Q: The target is a hemerythrin-related protein from Clostridiaceae, with this sequence: MFEWKDEYACGIKRIDDEHQKLFEIGQSIYELAVNENHVDYFGDILNLIDDLKEYTVYHFEDEEKIMQMYDYPGYSEQKRVHDKFIEKIESLDLDEMDEDIQKSILNILDFVYNWISSHILGMDLKIKDYFDELKLSRLKNSK

The starting minibinder is: GPMTLRERYRAIWRRAKARGDSDAYLDNSADLHDAAQAGEYGPDALALLRAYLIAHPYFLDDPTDDDFDQ

Computed backbone of the complex, before any changes:
Amino acid sequence: MFEWKDEYACGIKRIDDEHQKLFEIGQSIYELAVNENHVDYFGDILNLIDDLKEYTVYHFEDEEKIMQMYDYPGYSEQKRVHDKFIEKIESLDLDEMDEDIQKSILNILDFVYNWISSHILGMDLKIKDYFDELKLSRLKNSK
Amino acid sequence: GPMTLRERYRAIWRRAKARGDSDAYLDNSADLHDAAQAGEYGPDALALLRAYLIAHPYFLDDPTDDDFDQ
């Protein structure tokens, strides 16, 4: 479910490592949720969901700090979108599930995967374009 | 006596380059950025630090062989 694809790599090692870690946590939740003994793993699943939330906050703060350090012009829009996603994932409540906890967990994972992959492809890859432009400007001005 | 912004950034860059440690570079540069934002190095510190970071884009995985001593 949380398959890492080469097209998600933006070329900034720290950000790429953090994105891969998000996918690893999501995949671990998925594997427990589809396990035939998933009811026995429910406590572990809840802990991993908390880990995913905490790591998302860390990742966004780290990414935002890098954007601030380099005066990335898209910082304010990135932060706005990050803050909205954090609000959404912190509002998720497994207790609203009336019939099938497994289905509810899988729906949360589908939402998170689609959001993260679309955000990487739509916004995070533009960060690399900016740093590539800075590198070209440095080479031109060094003469 | 206390290090200047230039001296502190140079130490960060040289240590990270010697160890191949881009995470240490980013972490220590972020700490220096926080100090500059707090006013520890005067009113031009953020602009100067940004100029250093742009000149030495280590975390882009292709650090130059150039020394910071320029």
């Amino acid at each position: 479910m949380f398959e890492w694809k080469d097209e998600y790599a933006c070329g900034i090692k720290r950000i790429d490592d953090e994105h891969q870690k998000l996918f690893e946590i999501g995949q671990s939740i998925y594997e427990l949720a589809v396990n035939e003994n998933h009811v026995d793993y429910f406590g572990d699943i809840l802990n991993l969901i908390d880990d995913l939330k905490e790591y998302t906050v860390y990742h966004f703060e780290d990414e935002e700090k890098i954007m601030q350090m380099y005066d990335y012009p898209g910082y304010s829009e990135q932060k706005r979108v990050h803050d909205k996603f954090i609000e959404k994932i912190e509002s998720l409540d497994l207790d609203e599930m009336d019939e099938d906890i497994q289905k509810s967990i899988l729906n949360i994972l589908d939402f998170v995967y689609n959001w993260i992959s679309s955000h990487i492809l739509g916004m995070d890859l533009k960060i690399k374009d900016y740093f590539d432009e800075l590198k070209l400007s440095r080479l031109k001005n060094s003469k | 006596g206390p290090m200047t912004l230039r001296e502190r950034y140079r130490a960060i860059w040289r240590r990270a380059k010697a160890r191949g440690d881009s995470d240490a570079y980013l972490d220590n540069s972020a700490d220096l950025h926080d100090a500059a934002q707090a006013g520890e190095y005067g009113p031009d510190a953020l602009a100067l630090l940004r100029a250093y970071l742009i000149a030495h884009p280590y975390f882009l995985d292709d650090p130059t062989d150039d020394d910071f001593d320029q």

A: All structures and binding changes here are computed by a model rather than measured.

Q: The first candidate has methionine in place of Tyr25, which grazes target Tyr70, and valine in place of Asp34, which forms a salt bridge with target Lys65. What happens?

A: Predicted affinity falls sharply, and no reliable pose emerges. Valine cannot pair with lysine's charge, a plausible cost, though either change could be responsible.

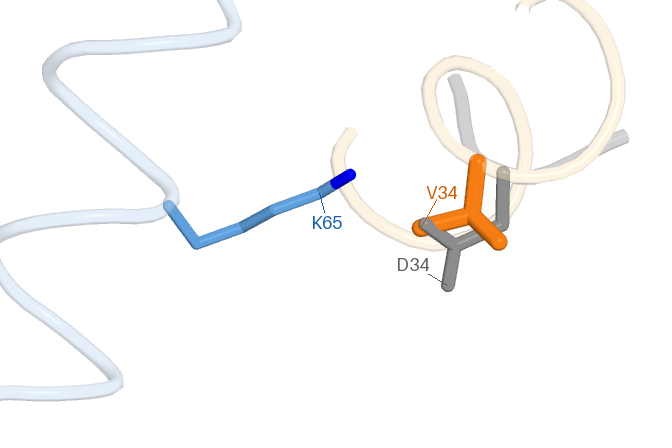
Valine in place of Asp34, overlaid on the parent pose near target Lys65, with the old side chain gray, the new orange and the target blue. Each close-up shows one of several predicted models, with close polar atoms joined by dashes; the description keeps to bonds found in a majority of the models.

Q: What about tyrosine in place of both Asp27, salt-bridged to target Arg14, and Asp61, a loop residue without a steady partner?

A: This candidate is predicted to bind far worse, with no trustworthy placement. Losing the charge opposite Arg14 may contribute.

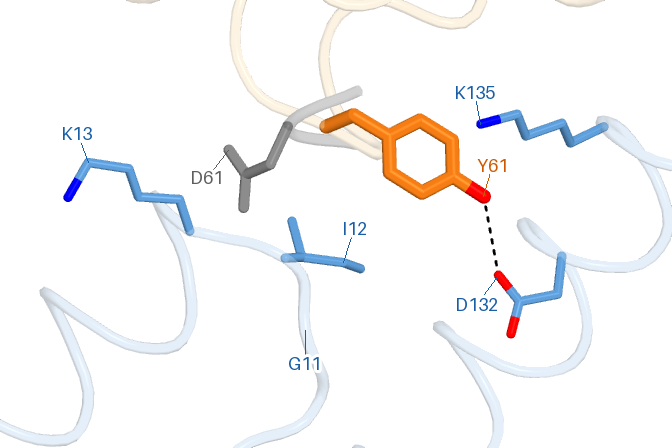
Tyrosine in place of Asp61, near target Gly11, Lys13 and Lys135.

Q: Next is phenylalanine in place of both His33 and Tyr58. His33 hydrogen-bonds to target Lys65 and rests against it and Met69; Tyr58 has no stable contact.

A: The pair is expected to enhance affinity, and this becomes the parent sequence for further changes. Phe33 meets target Gln68 and Met69, while Phe58 nestles among Ile12, Ile66, Tyr70 and Phe131. Less polar rings probably suit these largely hydrophobic surfaces.

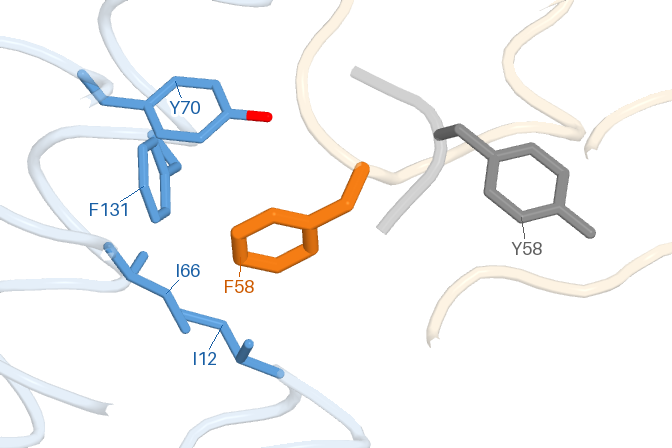
Phenylalanine in place of Tyr58, with target Ile12, Ile66, Tyr70 and Phe131.

Q: And tryptophan in place of both Asp34, the partner of target Lys65, and Ala55, whose backbone hydrogen-bonds to target Arg138?

A: Together they are predicted to be strongly deleterious. Trp55 keeps the bond and leans on Arg138, but Trp34 only brushes target Lys65 and Gln68. The lost salt bridge or added bulk may matter, although binder Asp27 now pairs with Lys65, so the contacts explain little.

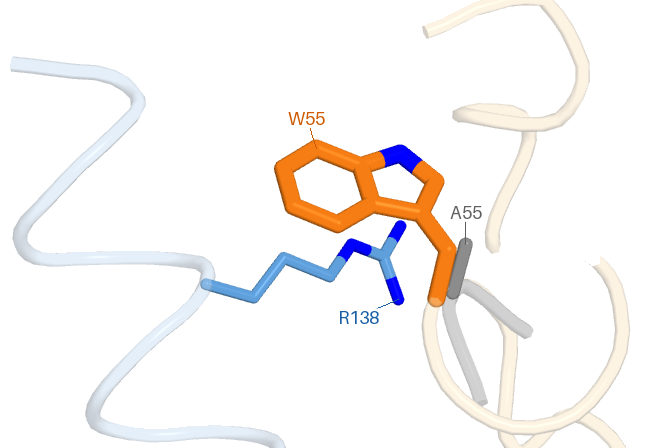
Tryptophan in place of Ala55, beside target Arg138.

Q: Suppose we put valine in place of Ala55, bonded to target Arg138, and tyrosine in place of Phe58, in the patch around target Ile12?

A: Predicted affinity drops steeply, leaving the pose uncertain. The restored hydroxyl may suit that patch poorly, and branched valine may strain the third helix.

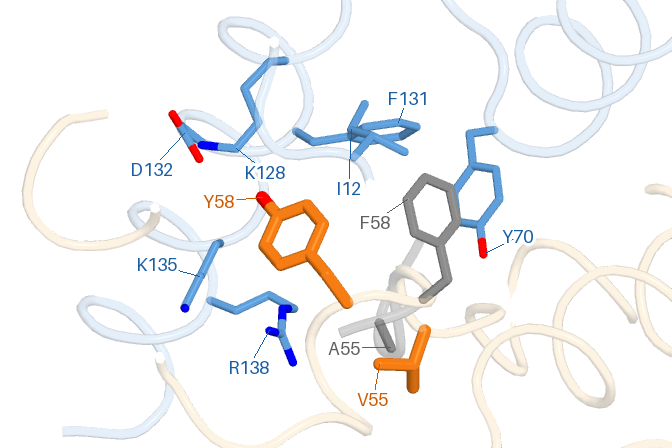
Tyrosine in place of Phe58 and valine in place of Ala55, overlaid on the parent pose near target Ile12, Tyr70, Phe131 and Arg138.

Q: How about proline in place of Asp34, opposite target Lys65, and histidine in place of Leu53, which lies against target Met69 and Tyr70?

A: They are expected to hurt badly. His53 keeps those neighbors, but Pro34 has no lasting contact and binder Phe33 loses target Gln68. Proline probably disturbs the second helix, while histidine brings polarity to a greasy contact.

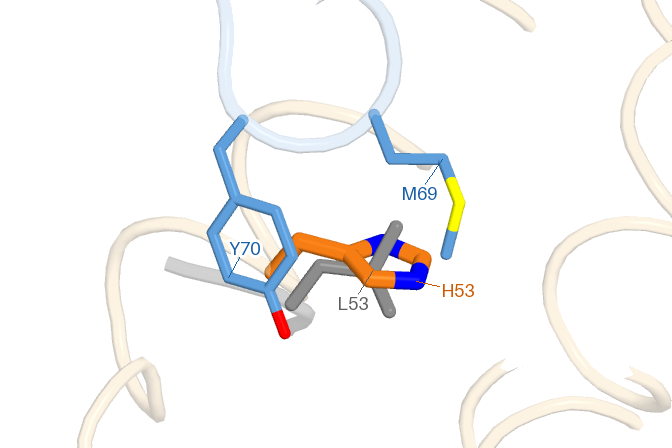
Histidine in place of Leu53, with target Met69 and Tyr70.

Q: What of tyrosine in place of Trp13, with no steady contact from the first helix, and valine in place of Pro57, which skims target Tyr70 and Arg138?

A: Predicted affinity rises, and both join the parent sequence. The pose shifts: Val57 sits against target Phe131, Leu134 and Lys135, and binder Phe58 reaches Lys135 and Leu139. Tyr13 remains unengaged, so valine's packing and a more regular third helix seem the likelier explanation, though neither change is isolated.

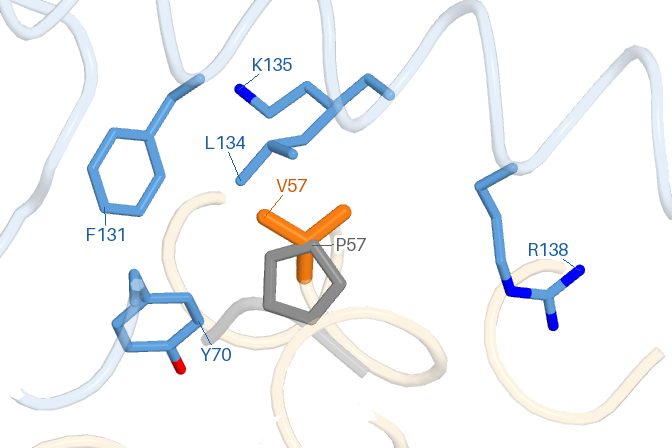
Valine in place of Pro57, near target Phe131, Leu134 and Lys135.

Q: Now consider histidine in place of Phe33, beside target Gln68 and Met69, and proline in place of Val57, with those new contacts.

A: This is predicted to bind much worse. His33 regains its hydrogen bond to target Lys65, but Pro57 makes only glancing contact, and binder Phe58 and Leu60 lose packing. Apparently the polar bond cannot compensate.

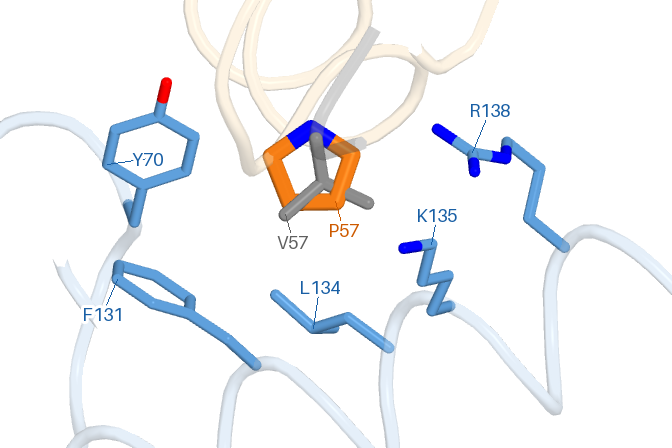
Proline in place of Val57, near target Tyr70, Phe131 and Arg138.

Q: What follows from glutamine in place of Leu26, against target Arg14, and tryptophan in place of Leu53, against target Met69 and Tyr70?

A: Predicted affinity falls greatly, and the binder cannot be placed reliably. Glutamine may weaken nonpolar packing, and tryptophan may be too large.

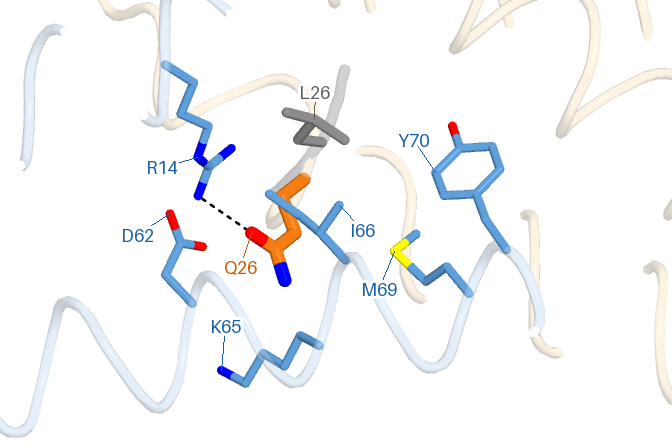
Glutamine in place of Leu26, near target Arg14, Ile66 and Met69.

Q: And isoleucine in place of Phe33, on target Gln68 and Met69, with serine in place of Ala55, bonded to target Arg138?

A: These are expected to reduce affinity severely, with no dependable pose. Isoleucine lacks the ring's broad face, and serine favors helices less than alanine; either could matter.

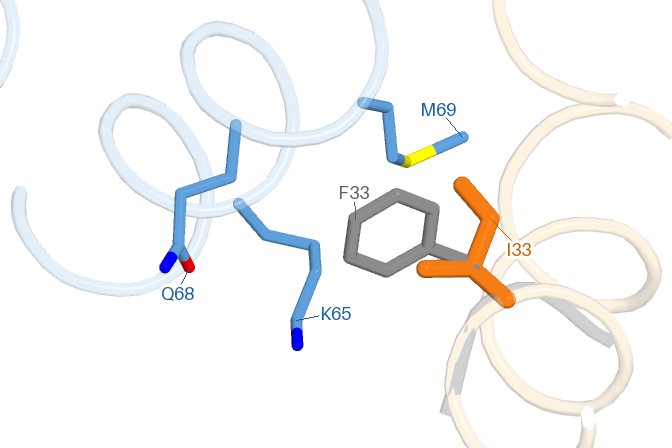
Isoleucine in place of Phe33, overlaid on the parent pose near target Lys65, Gln68 and Met69.

Q: What about valine in place of that same Phe33, plus isoleucine in place of Phe68, a loop residue just reaching target Arg138?

A: The pair is predicted to be highly deleterious, again without a clear pose. Smaller branched side chains may cover target Met69 poorly, though the second change clouds that inference.

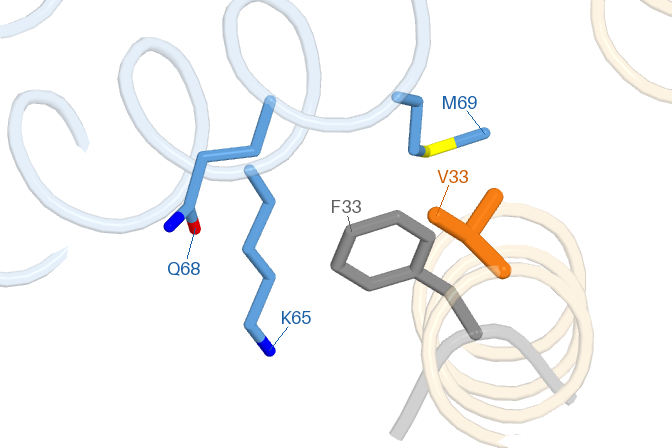
Valine in place of Phe33, with target Lys65, Gln68 and Met69.

Q: Next come valine in place of Ala36, which has no regular partner, and serine in place of Asp61, now salt-bridged to target Lys135.

A: They are expected to help, and both enter the parent sequence. Val36 makes no steady contact, while Ser61 hydrogen-bonds to target Lys135 and the backbone of Gly11. A small hydroxyl that both donates and accepts may fit here, though binder Leu26 and Arg50 also gain contacts.

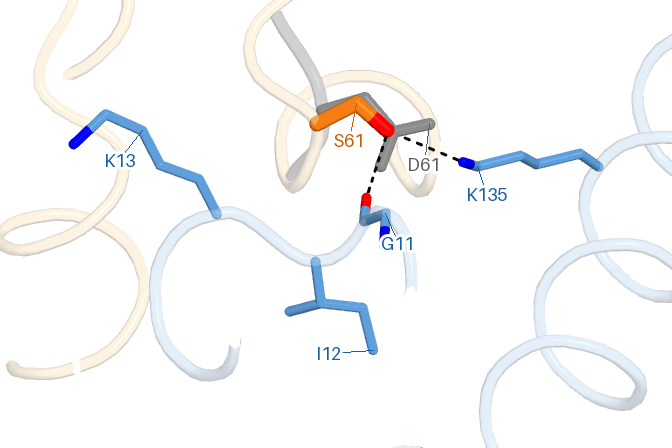
Serine in place of Asp61, near target Gly11 and Lys135.

Q: How about glycine in place of Ala55, bonded to target Arg138, and arginine in place of Leu60, which touches target Tyr70 and Phe131 and shares a backbone hydrogen bond with Lys13?

A: Predicted affinity falls a long way. Gly55 hardly reaches Arg138, Arg60 lies near target Lys128, and binder Val57 loses packing. Charge repulsion and a looser helix are plausible causes.

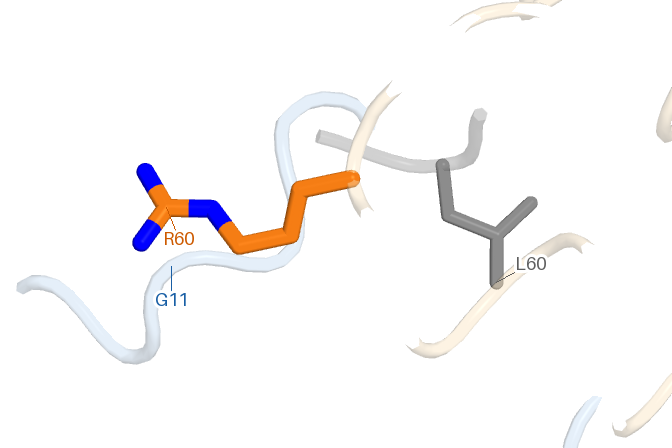
Arginine in place of Leu60 near target Gly11, with the parent overlaid on the new pose.

Q: What about glutamate in place of Val57, against target Phe131, Leu134 and Lys135, and valine in place of binder Asp62, against target Lys13?

A: The candidate is predicted to bind far worse, and its pose is unresolved. A charge at position 57 probably sits badly beside the hydrophobic side chains, though the loop change may contribute.

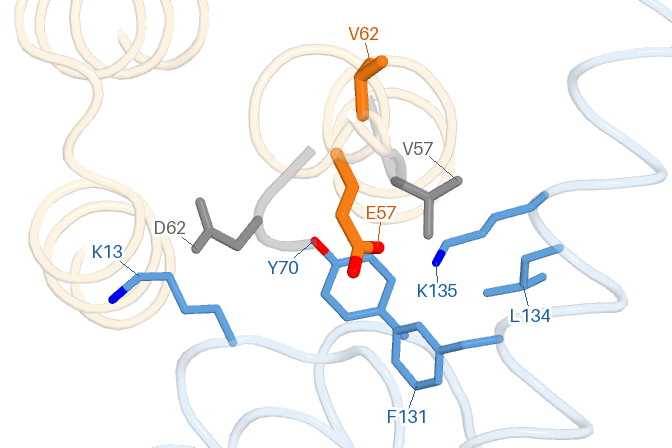
Glutamate in place of Val57 and valine in place of Asp62, overlaid on the parent pose near target Lys13, Phe131 and Leu134.

Q: And phenylalanine in place of Ala30, touching target Lys65, with tyrosine in place of Phe58, now against target Lys135, Arg138 and Leu139?

A: This is expected to reduce affinity. Phe30 spreads across target Lys65, Ile66 and Met69, but Tyr58 retains only Lys135. The loss there may outweigh the added packing.

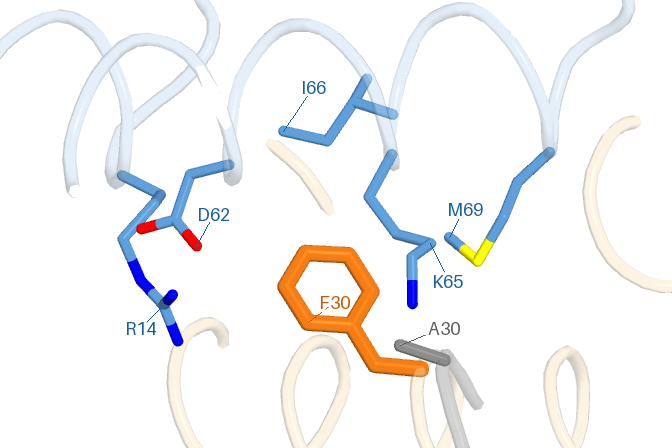
Phenylalanine in place of Ala30, near target Lys65, Ile66 and Met69.

Q: What happens with asparagine in place of Asp27 and valine in place of Asp34, salt-bridged to target Arg14 and Lys65 respectively?

A: Predicted affinity falls. Asn27 hydrogen-bonds to Arg14, and Val34 scarcely meets Lys65. Neutral contacts seem poor substitutes for the charge pairs.

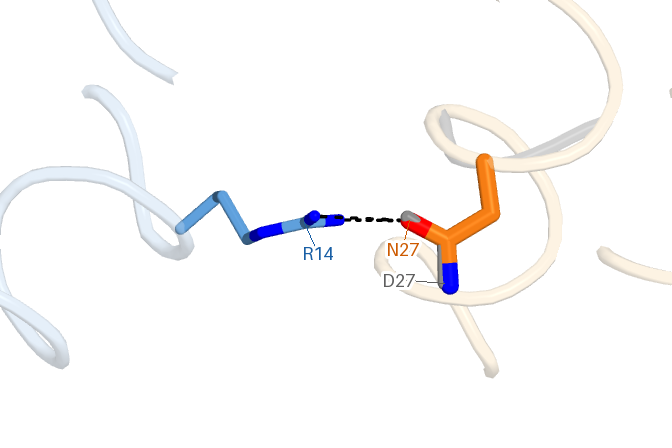
Asparagine in place of Asp27, beside target Arg14.

Q: Which candidate comes out best overall?

A: It carries Tyr13, Phe33, Val36, Val57, Phe58 and Ser61, and is predicted to bind far better than the start, with a confidently modelled interface: GPMTLRERYRAIYRRAKARGDSDAYLDNSADLFDAVQAGEYGPDALALLRAYLIAHVFFLSDPTDDDFDQ

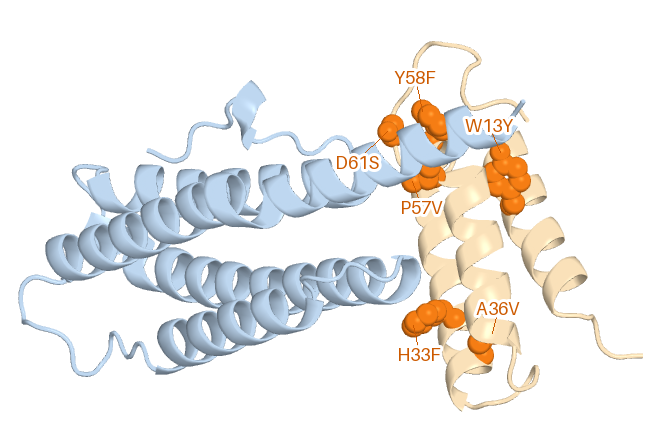
The final complex, with the target pale blue, the binder pale orange and side chains differing from the start as orange spheres.

Q: So what does this target want from a binder?

A: The predictions favor hydrophobic packing from the second and third helices, edged by complementary charges. That means phenylalanine at 33 and leucine at 53 around target Met69, valine at 57 against Phe131 and Leu134, and phenylalanine at 58 toward Arg138 and Leu139. Binder Leu26, Ile54 and Leu60 extend that surface.

Acidic residues at binder positions 23 and 27 pair with target Arg14, and one at 34 with Lys65, while binder Arg50 pairs with target Asp71. Small residues supply hydrogen bonds: Ala55 through its backbone, and Ser61 from the loop.

Because the changes come in pairs, individual preferences remain inferences. Still, the predictions disfavor neutralizing Asp27 or Asp34, putting polar or charged groups into the hydrophobic contacts, replacing the ring at 33 with a branched side chain, and adding proline or glycine to the contacting helices.